The target is a Roadblock/LAMTOR2 domain-containing protein from a Planctomycetota bacterium.

Target sequence: MIDILQALNQAPGIKGSMIVTEDGLVVQEDLGPTLDKETVSALSANIIMTTKRMISKLGWKTFKRYILSAAYGRIVLHDLNGPFLVVVTDMNIKVDQILIEIASAAKKFQKKKQISG

Starting antibody Fv, with VH and VL each numbered sequentially: VH: EVKLVESGGDLVKPGGSLKLSCAASGFTFGGYLMSWVRQTPDKRLEWVATINYLFGLTYYPDSVKGRFTISRDNAKNTLYLQMSSLKSEDTAMYYCARFQSDDEGGMDYWGQGTTVTVSS VL: DIELTQSPSSLTVTAGEKVTMSCKSSQSLYFKSWNKNYLTWYQQKPGQPPKLLIYWASTRDSGVPDRFTGSGSGRDFTLTISSVQAEDLAVYYCQNLLKYPFTFGAGTKLELK

Folding the sequences together gives this model.
């Protein structure tokens, strides 16, 4: 699990990654030195809860991935069918490249989850 | 060319409040991690606060958490430190510092500092 | 919290001598994902703010003379000045930048005879 996050963090522009539950419990983290797990997990939980409420009002059943772009960085949340993969990036990595890296990591995470349980 | 100028340091009584400012120029302020670092009279350096460029994430040591608030105004290129419930151990020279842009390996520019004295 | 222990607390040397100072961390400062040690050295001359000298344990900041060499990994780090110059009179601080809180060492004061 940590090896998947460590590999993901090799991509230039990724500042850290973690796996959290939708209520903010940290399952695993590999955040870069300038990020803090409690701060990022709390932000992630707020984003997940707010987004699910909005999506439900629109009649949409689910979402798979969420990209929130600020002026100088991004947070990406990817649903792992229960927990979320959270990735923090700067603006130097293009969105398409982020999606490729996240899809690869998510697939590896799901394979390890299926094998162990 | 990169310039950081702190202001707002003063003599205050214990329990008092003070707001420090840091005017930044010569770089794209909003894209940088910014910190306050203080130097106490015995010349020790202590990290005080960091504010991230992403969603205003902030970080503090236990010694100031709950009493100090770092903030930024990217439109004014200004960093702030709001200090409250000041104690004598908060007496120090307060520096504004910028992190390097890539990989954040060090604080590459520092201001000249502003002095805060907490005394009865 | 990561504690940094610098030694010696002060050094008195003659110009042209080689000096070595130590920074020891209570925990490893190695970040495996980026293969970097997040130990930073600053120089502070009298009456001036600190100046970035070395980051990632061994990388000199732009404009830092070649006589300054940072080395070490994990928990043990060294700053070496190969031939001390008069302008090197300063206090040298190490800092943890691996994880919050970003603690500093107490400094090593370099004096010239």
């Amino acid at each position: 699990m940590i090896d998947i996050l460590q590999a993901l963090n090799q991509a230039p522009g990724i500042k850290g990654s973690m796996i959290v539950t939708e209520d903010g419990l940290v399952v695993q983290e590999d955040l870069g030195p300038t990020l803090d797990k409690e701060t990022v997990s709390a932000l992630s939980a707020n984003i997940i809860m707010t987004t699910k409420r909005m999506i439900s009002k629109l009649g949409w059943k689910t979402f798979k991935r969420y990209i929130l772009s600020a002026a100088y960085g991004r947070i990406v949340l990817h649903d792992l069918n229960g927990p979320f993969l959270v990735v923090v990036t700067d603006m130097n990595i293009k969105v398409d490249q982020i999606l490729i890296e996240i899809a690869s990591a998510a697939k590896k995470f799901q394979k390890k989850k299926q094998i162990s349980g | 060319e990169v310039k950081l100028v702190e202001s707002g340091g003063d003599l205050v009584k214990p329990g008092g409040s003070l707001k420090l400012s840091c005017a930044a120029s010569g770089f794209t302020f909003g894209g940088y991690l910014m910190s306050w670092v203080r130097q106490t009279p015995d010349k020790r350096l202590e990290w005080v606060a960091t504010i991230n460029y992403l969603f205003g994430l902030t970080y503090y040591p236990d010694s100031v958490k709950g009493r100090f608030t770092i903030s930024r105004d990217n439109a004014k290129n200004t960093l702030y430190l709001q200090m409250s419930s000041l104690k004598s151990e908060d007496t120090a020279m307060y520096y504004c510092a910028r992190f390097q842009s890539d990989d954040e390996g060090g604080m590459d520019y520092w201001g000249q500092g502003t002095t805060v004295t907490v005394s009865s | 919290d990561i504690e940094l222990t610098q030694s010696p607390s002060s050094l008195t040397v003659t110009a042209g001598e080689k000096v070595t100072m130590s920074c020891k961390s209570s925990q490893s400062l190695y970040f495996k994902s980026w293969n970097k040690n997040y130990l930073t050295w600053y120089q502070q001359k009298p009456g001036q703010p600190p100046k970035l000298l070395i980051y990632w344990a061994s990388t000199r900041d732009s404009g830092v003379p070649d006589r300054f060499t940072g080395s070490g990994s994990g928990r043990d780090f060294t700053l070496t000045i190969s031939s001390v110059q008069a302008e090197d009179l300063a206090v040298y601080y190490c800092q943890n930048l691996l994880k919050y809180p970003f603690t500093f060492g107490a400094g090593t004061k370099l004096e010239l005879k």

All structures and binding effects here are computed rather than measured, so they may be mistaken.

The first design makes the edit VH L54→I in CDR-H2, where the leucine lies against target strand residues G73, R74 and I75. Predicted binding is essentially unchanged. The isoleucine keeps G73 and trades the other contacts for target V88, probably an even exchange between similar hydrophobic side chains. The starting design stays in place.

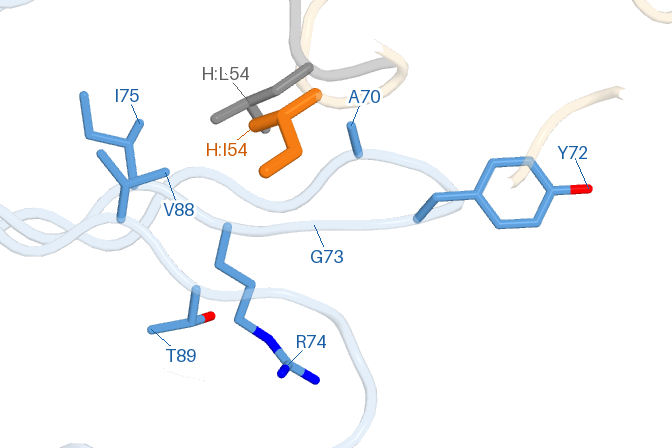
VH L54→I near target G73, R74, I75 and V88, with the old side chain in gray, the new one in orange and the target's residues in blue. Dashes in these pictures mark polar contacts in a single prediction; the text follows the consensus of the predictions, so the two can differ.

VL Y38→R replaces a CDR-L1 tyrosine that rests on P33, in a target loop. This design comes out behind in the prediction and is set aside. The arginine has no reliable modelled position, but a flexible, charged side chain is plausibly a poorer partner for proline than a flat aromatic ring.

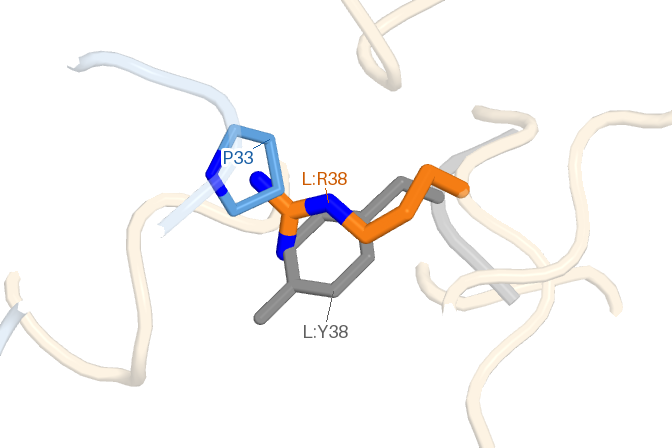
VL Y38→R beside target P33.

The next design combines VL W34→N and VL Y100→Q. The tryptophan, in CDR-L1, hydrogen-bonds to the backbone of target N9 and contacts K15, G32 and P33. The tyrosine, in CDR-L3, hydrogen-bonds to the backbone of target T34 and touches T34 and L35. Together the edits are predicted to destabilize the complex greatly, and both are dropped. Neither new side chain can be placed with confidence. Amides can form hydrogen bonds but lack the broad surface of aromatic rings, which may explain the loss, though the share of each edit is unknown.

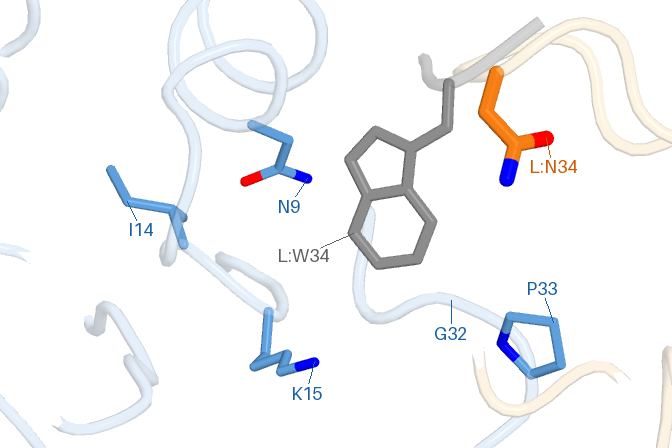
VL W34→N with target N9, K15, G32 and P33.

In CDR-H2, VH Y53→R changes a residue that leans on target Y72. Predicted binding is improved, and this becomes the best design so far. The arginine still touches Y72 and adds a salt bridge to target D90. Nearby, VH N52 gains a hydrogen bond to the target T34 backbone, while VH L54 loses contact with target R74. The new charge pair probably outweighs the cost of sitting near the target's positively charged K15.

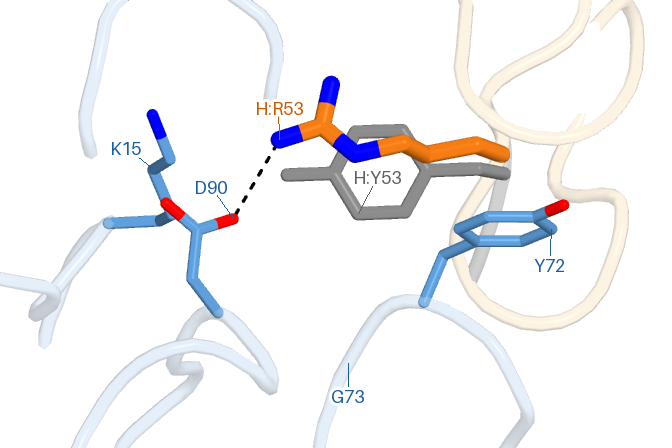
VH Y53→R among target K15, Y72 and D90.

With VH R53 carried forward, VL F31→Y adds a hydroxyl to a CDR-L1 ring that covers target D30, L31, G32 and P33. The design ranks about level with the best so far, and the phenylalanine stays. The tyrosine preserves the packing and hydrogen-bonds to target N9 and D30. These bonds may only repay the cost of taking polar groups out of water.

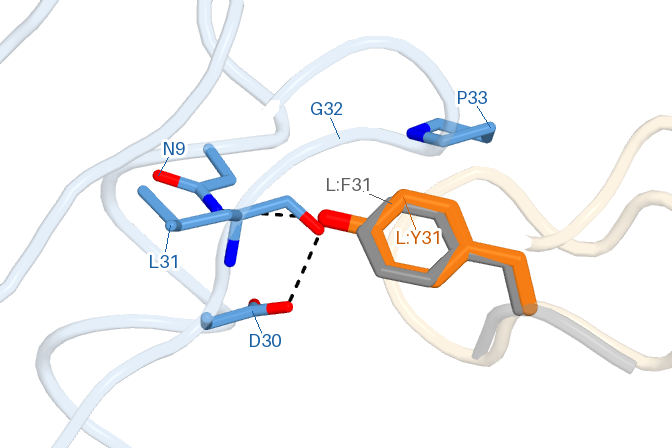
VL F31→Y with target N9 and D30 through P33.

VL F31→L puts an aliphatic side chain in place of the same ring over target D30 through P33. It ranks worse and is not kept. The leucine only grazes that stretch. VL W34 also shifts its contacts, picking up packing against target N9 and L31 but losing P33 and its hydrogen bond to the N9 backbone. The ring at VL 31 therefore seems both to cover the target and to help position its neighbor.

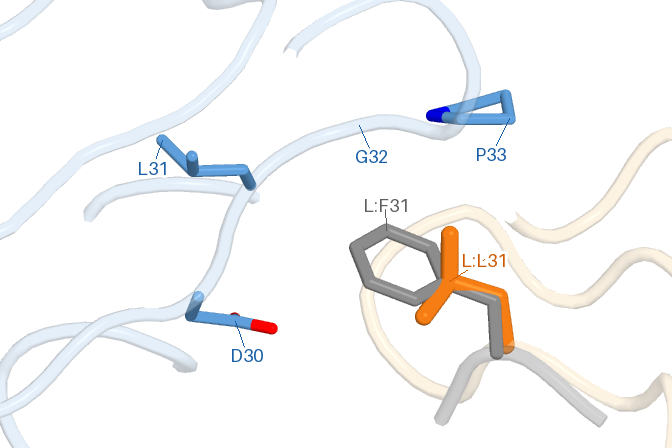
VL F31→L over target D30, L31, G32 and P33.

Another design pairs VH L57→S with VL L98→F. The VH leucine, in CDR-H2, contacts T39 on a target helix, while the VL leucine, in CDR-L3, just brushes target P33. The pair falls far behind in the prediction and is discarded. The modelled positions of both replacements are uncertain. Serine may give up useful hydrophobic contact, or phenylalanine may crowd its surroundings, but this design cannot separate the two.

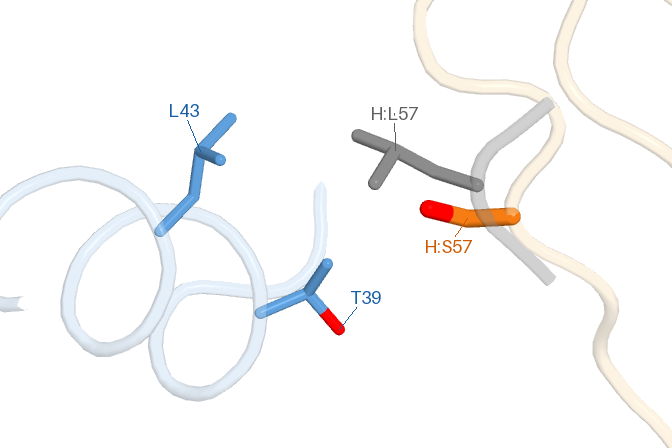
VH L57→S near target T39 and L43.

VH L57→F and VH Y59→Q come together in CDR-H2, where the leucine touches target T39 and the tyrosine touches D36 and T39. The edits are predicted to stabilize the complex, and both join the best design so far. The phenylalanine reaches target L35 and L43 as well as T39. The glutamine remains against D36 and hydrogen-bonds to T39. Wider coverage of a hydrophobic patch and a polar partner at its edge are both plausible benefits, although neither edit is tested alone.

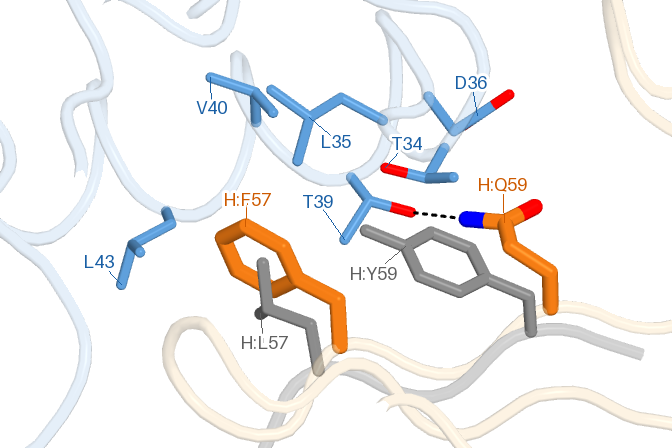
VH L57→F and VH Y59→Q with target L35, D36, T39, V40 and L43.

The following design makes VH R53→Y and VL Y30→L. At this stage the arginine forms its salt bridge with target D90 and hydrogen-bonds to the Y72 backbone, while the VL tyrosine has no lasting contact with the target. Predicted binding is reduced, so neither edit is retained. The restored VH tyrosine simply packs against Y72, the bond from VH N52 to target T34 disappears, and the VL leucine makes no steady contact either. This fits the earlier gain from arginine, though an indirect effect of the VL edit remains possible.

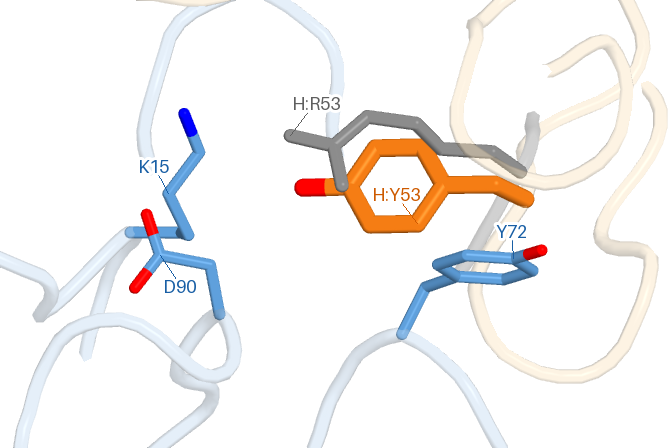
VH R53→Y among target K15, Y72 and D90.

VL F31→Y is now tried alongside VH F57 and Q59, with the phenylalanine lying on target L31, G32 and P33. The prediction shows no clear difference, and the edit is left out. The hydroxyl again bonds to target N9 and D30, while the ring touches D30, G32 and P33. Extra hydrogen bonds in a model need not mean stronger predicted binding.

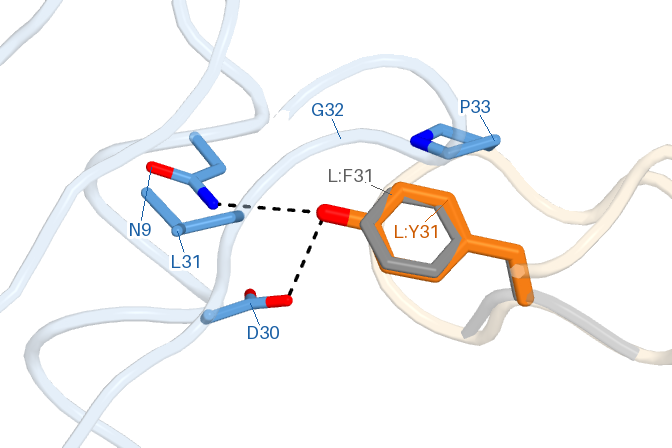
VL F31→Y beside target N9, D30, L31, G32 and P33.

In CDR-L3, VL F102→W enlarges a ring that contacts target T34. This design comes out ahead in the prediction and becomes the best so far. The tryptophan touches the same threonine, so its own contacts do not explain the gain. CDR-H3 does rearrange: VH F99 and D103 now meet target T34, VH E104 lets go of it, and VH D102 approaches the like-charged target D90. The larger ring may help indirectly, by changing how the two chains enclose T34.

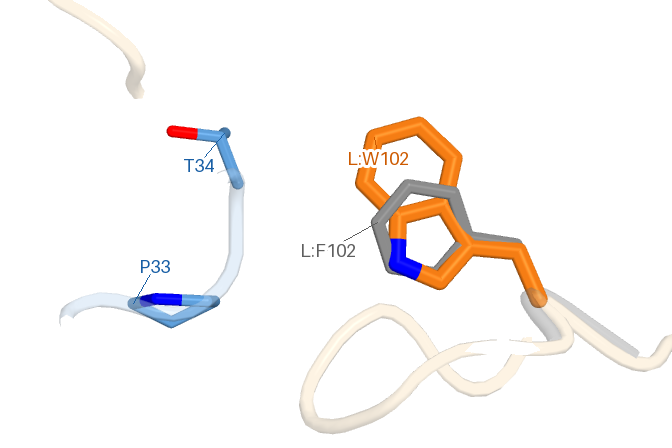
VL F102→W next to target P33 and T34.

With VL W102 in place, VL F31→Y again alters the ring spanning target D30 through P33. Predicted binding holds about steady, and phenylalanine is retained. The tyrosine keeps the packing and forms the same bonds to target N9 and D30. The agreement across backgrounds suggests that the ring matters more than the hydroxyl.

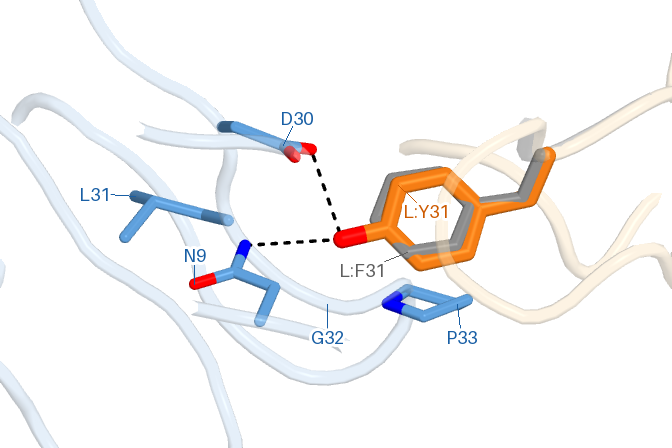
VL F31→Y against target D30 through P33, with N9 nearby.

VL F31→H and VL Y38→I change both the ring over target D30 through P33 and the tyrosine resting on P33. The combination ranks worse and is not carried forward. Histidine hydrogen-bonds to the target L31 backbone but loses the broad packing, isoleucine still touches P33, and VL W34 loses its bond to the target N9 backbone. Reduced aromatic coverage is a likely cause, although it cannot be pinned on either edit.

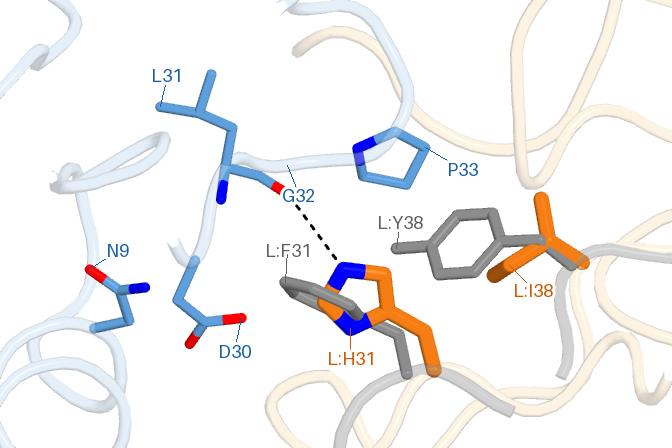
VL F31→H and VL Y38→I with target N9 and D30 through P33.

VL S33→R replaces a small CDR-L1 residue that hydrogen-bonds to target D30. Predicted binding is sharply reduced, and the serine stays. The arginine itself looks well connected, with a salt bridge to D30, hydrogen bonds to the backbone of D30 and L31, and packing against N9. However, VL W34 loses its bond to the target N9 backbone, and VL F31 loses contact with target L31. The long side chain may disturb its neighbors, at a cost that its own bonds cannot repay.

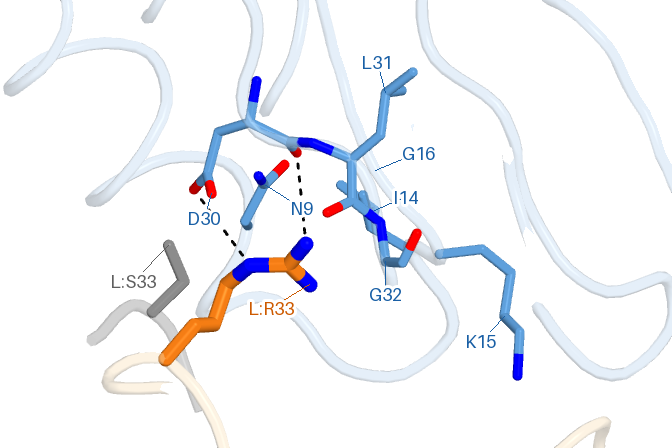
VL S33→R among target N9, K15, D30 and L31.

In CDR-H1, VH L33→I alters another residue touching target T34. The design ranks about the same as the best so far, and the leucine is kept. Isoleucine preserves the contact, so either shape appears to fit. Elsewhere, VH E104 gains a salt bridge to target K15 while VH D102 loses a backbone hydrogen bond to it, with no clear net effect.

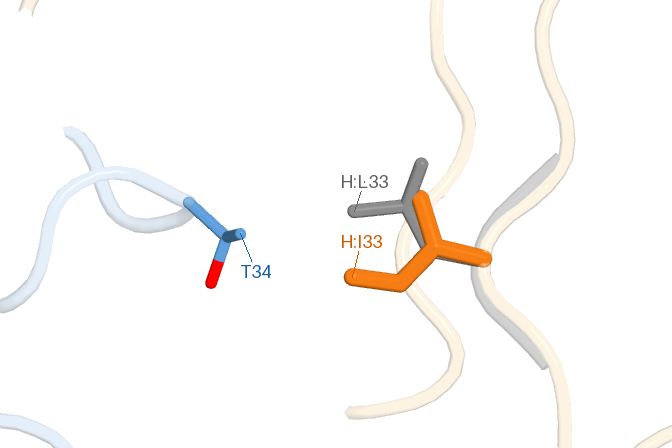
VH L33→I beside target T34.

The best design overall carries VH Y53→R, VH L57→F, VH Y59→Q and VL F102→W. It ranks far better than the starting design, and its interface is modelled with confidence.

Final sequences: VH: EVKLVESGGDLVKPGGSLKLSCAASGFTFGGYLMSWVRQTPDKRLEWVATINRLFGFTQYPDSVKGRFTISRDNAKNTLYLQMSSLKSEDTAMYYCARFQSDDEGGMDYWGQGTTVTVSS VL: DIELTQSPSSLTVTAGEKVTMSCKSSQSLYFKSWNKNYLTWYQQKPGQPPKLLIYWASTRDSGVPDRFTGSGSGRDFTLTISSVQAEDLAVYYCQNLLKYPWTFGAGTKLELK

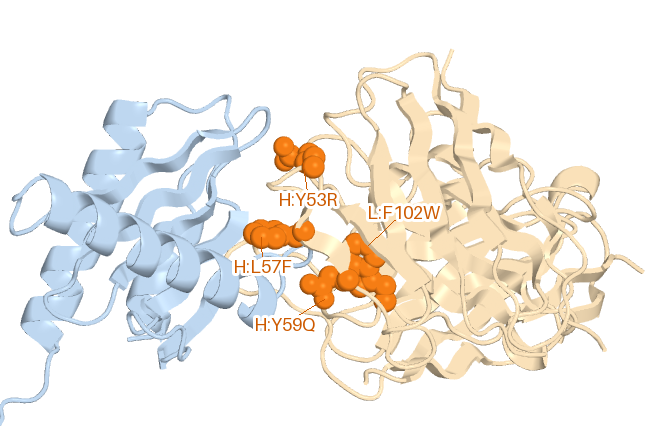
The final complex, with the target in pale blue, the binder in pale orange and the side chains that differ from the start as orange spheres.

Against this target, the predictions favor aromatic coverage of the stretch from D30 to T34. That means phenylalanine or tyrosine at VL 31, tryptophan at VL 102, and keeping VL W34, Y38 and Y100, although W34 and Y100 are only changed together. A small polar residue suits VL 33, leaving VL W34 free to bond to the target N9 backbone. Leucine and isoleucine serve about equally at VH 33 and VH 54.

In CDR-H2, the predictions favor arginine at VH 53 facing target D90, and the pairing of VH F57 with Q59 over target L35, D36, T39 and the adjoining helix. VH F55, never edited, also covers target L43, A70 and G73 through I75. The changes to avoid are swapping the VL rings for smaller or charged side chains, combining VH S57 with VL F98, and placing arginine at VL 33, where a new salt bridge comes with weaker predicted binding.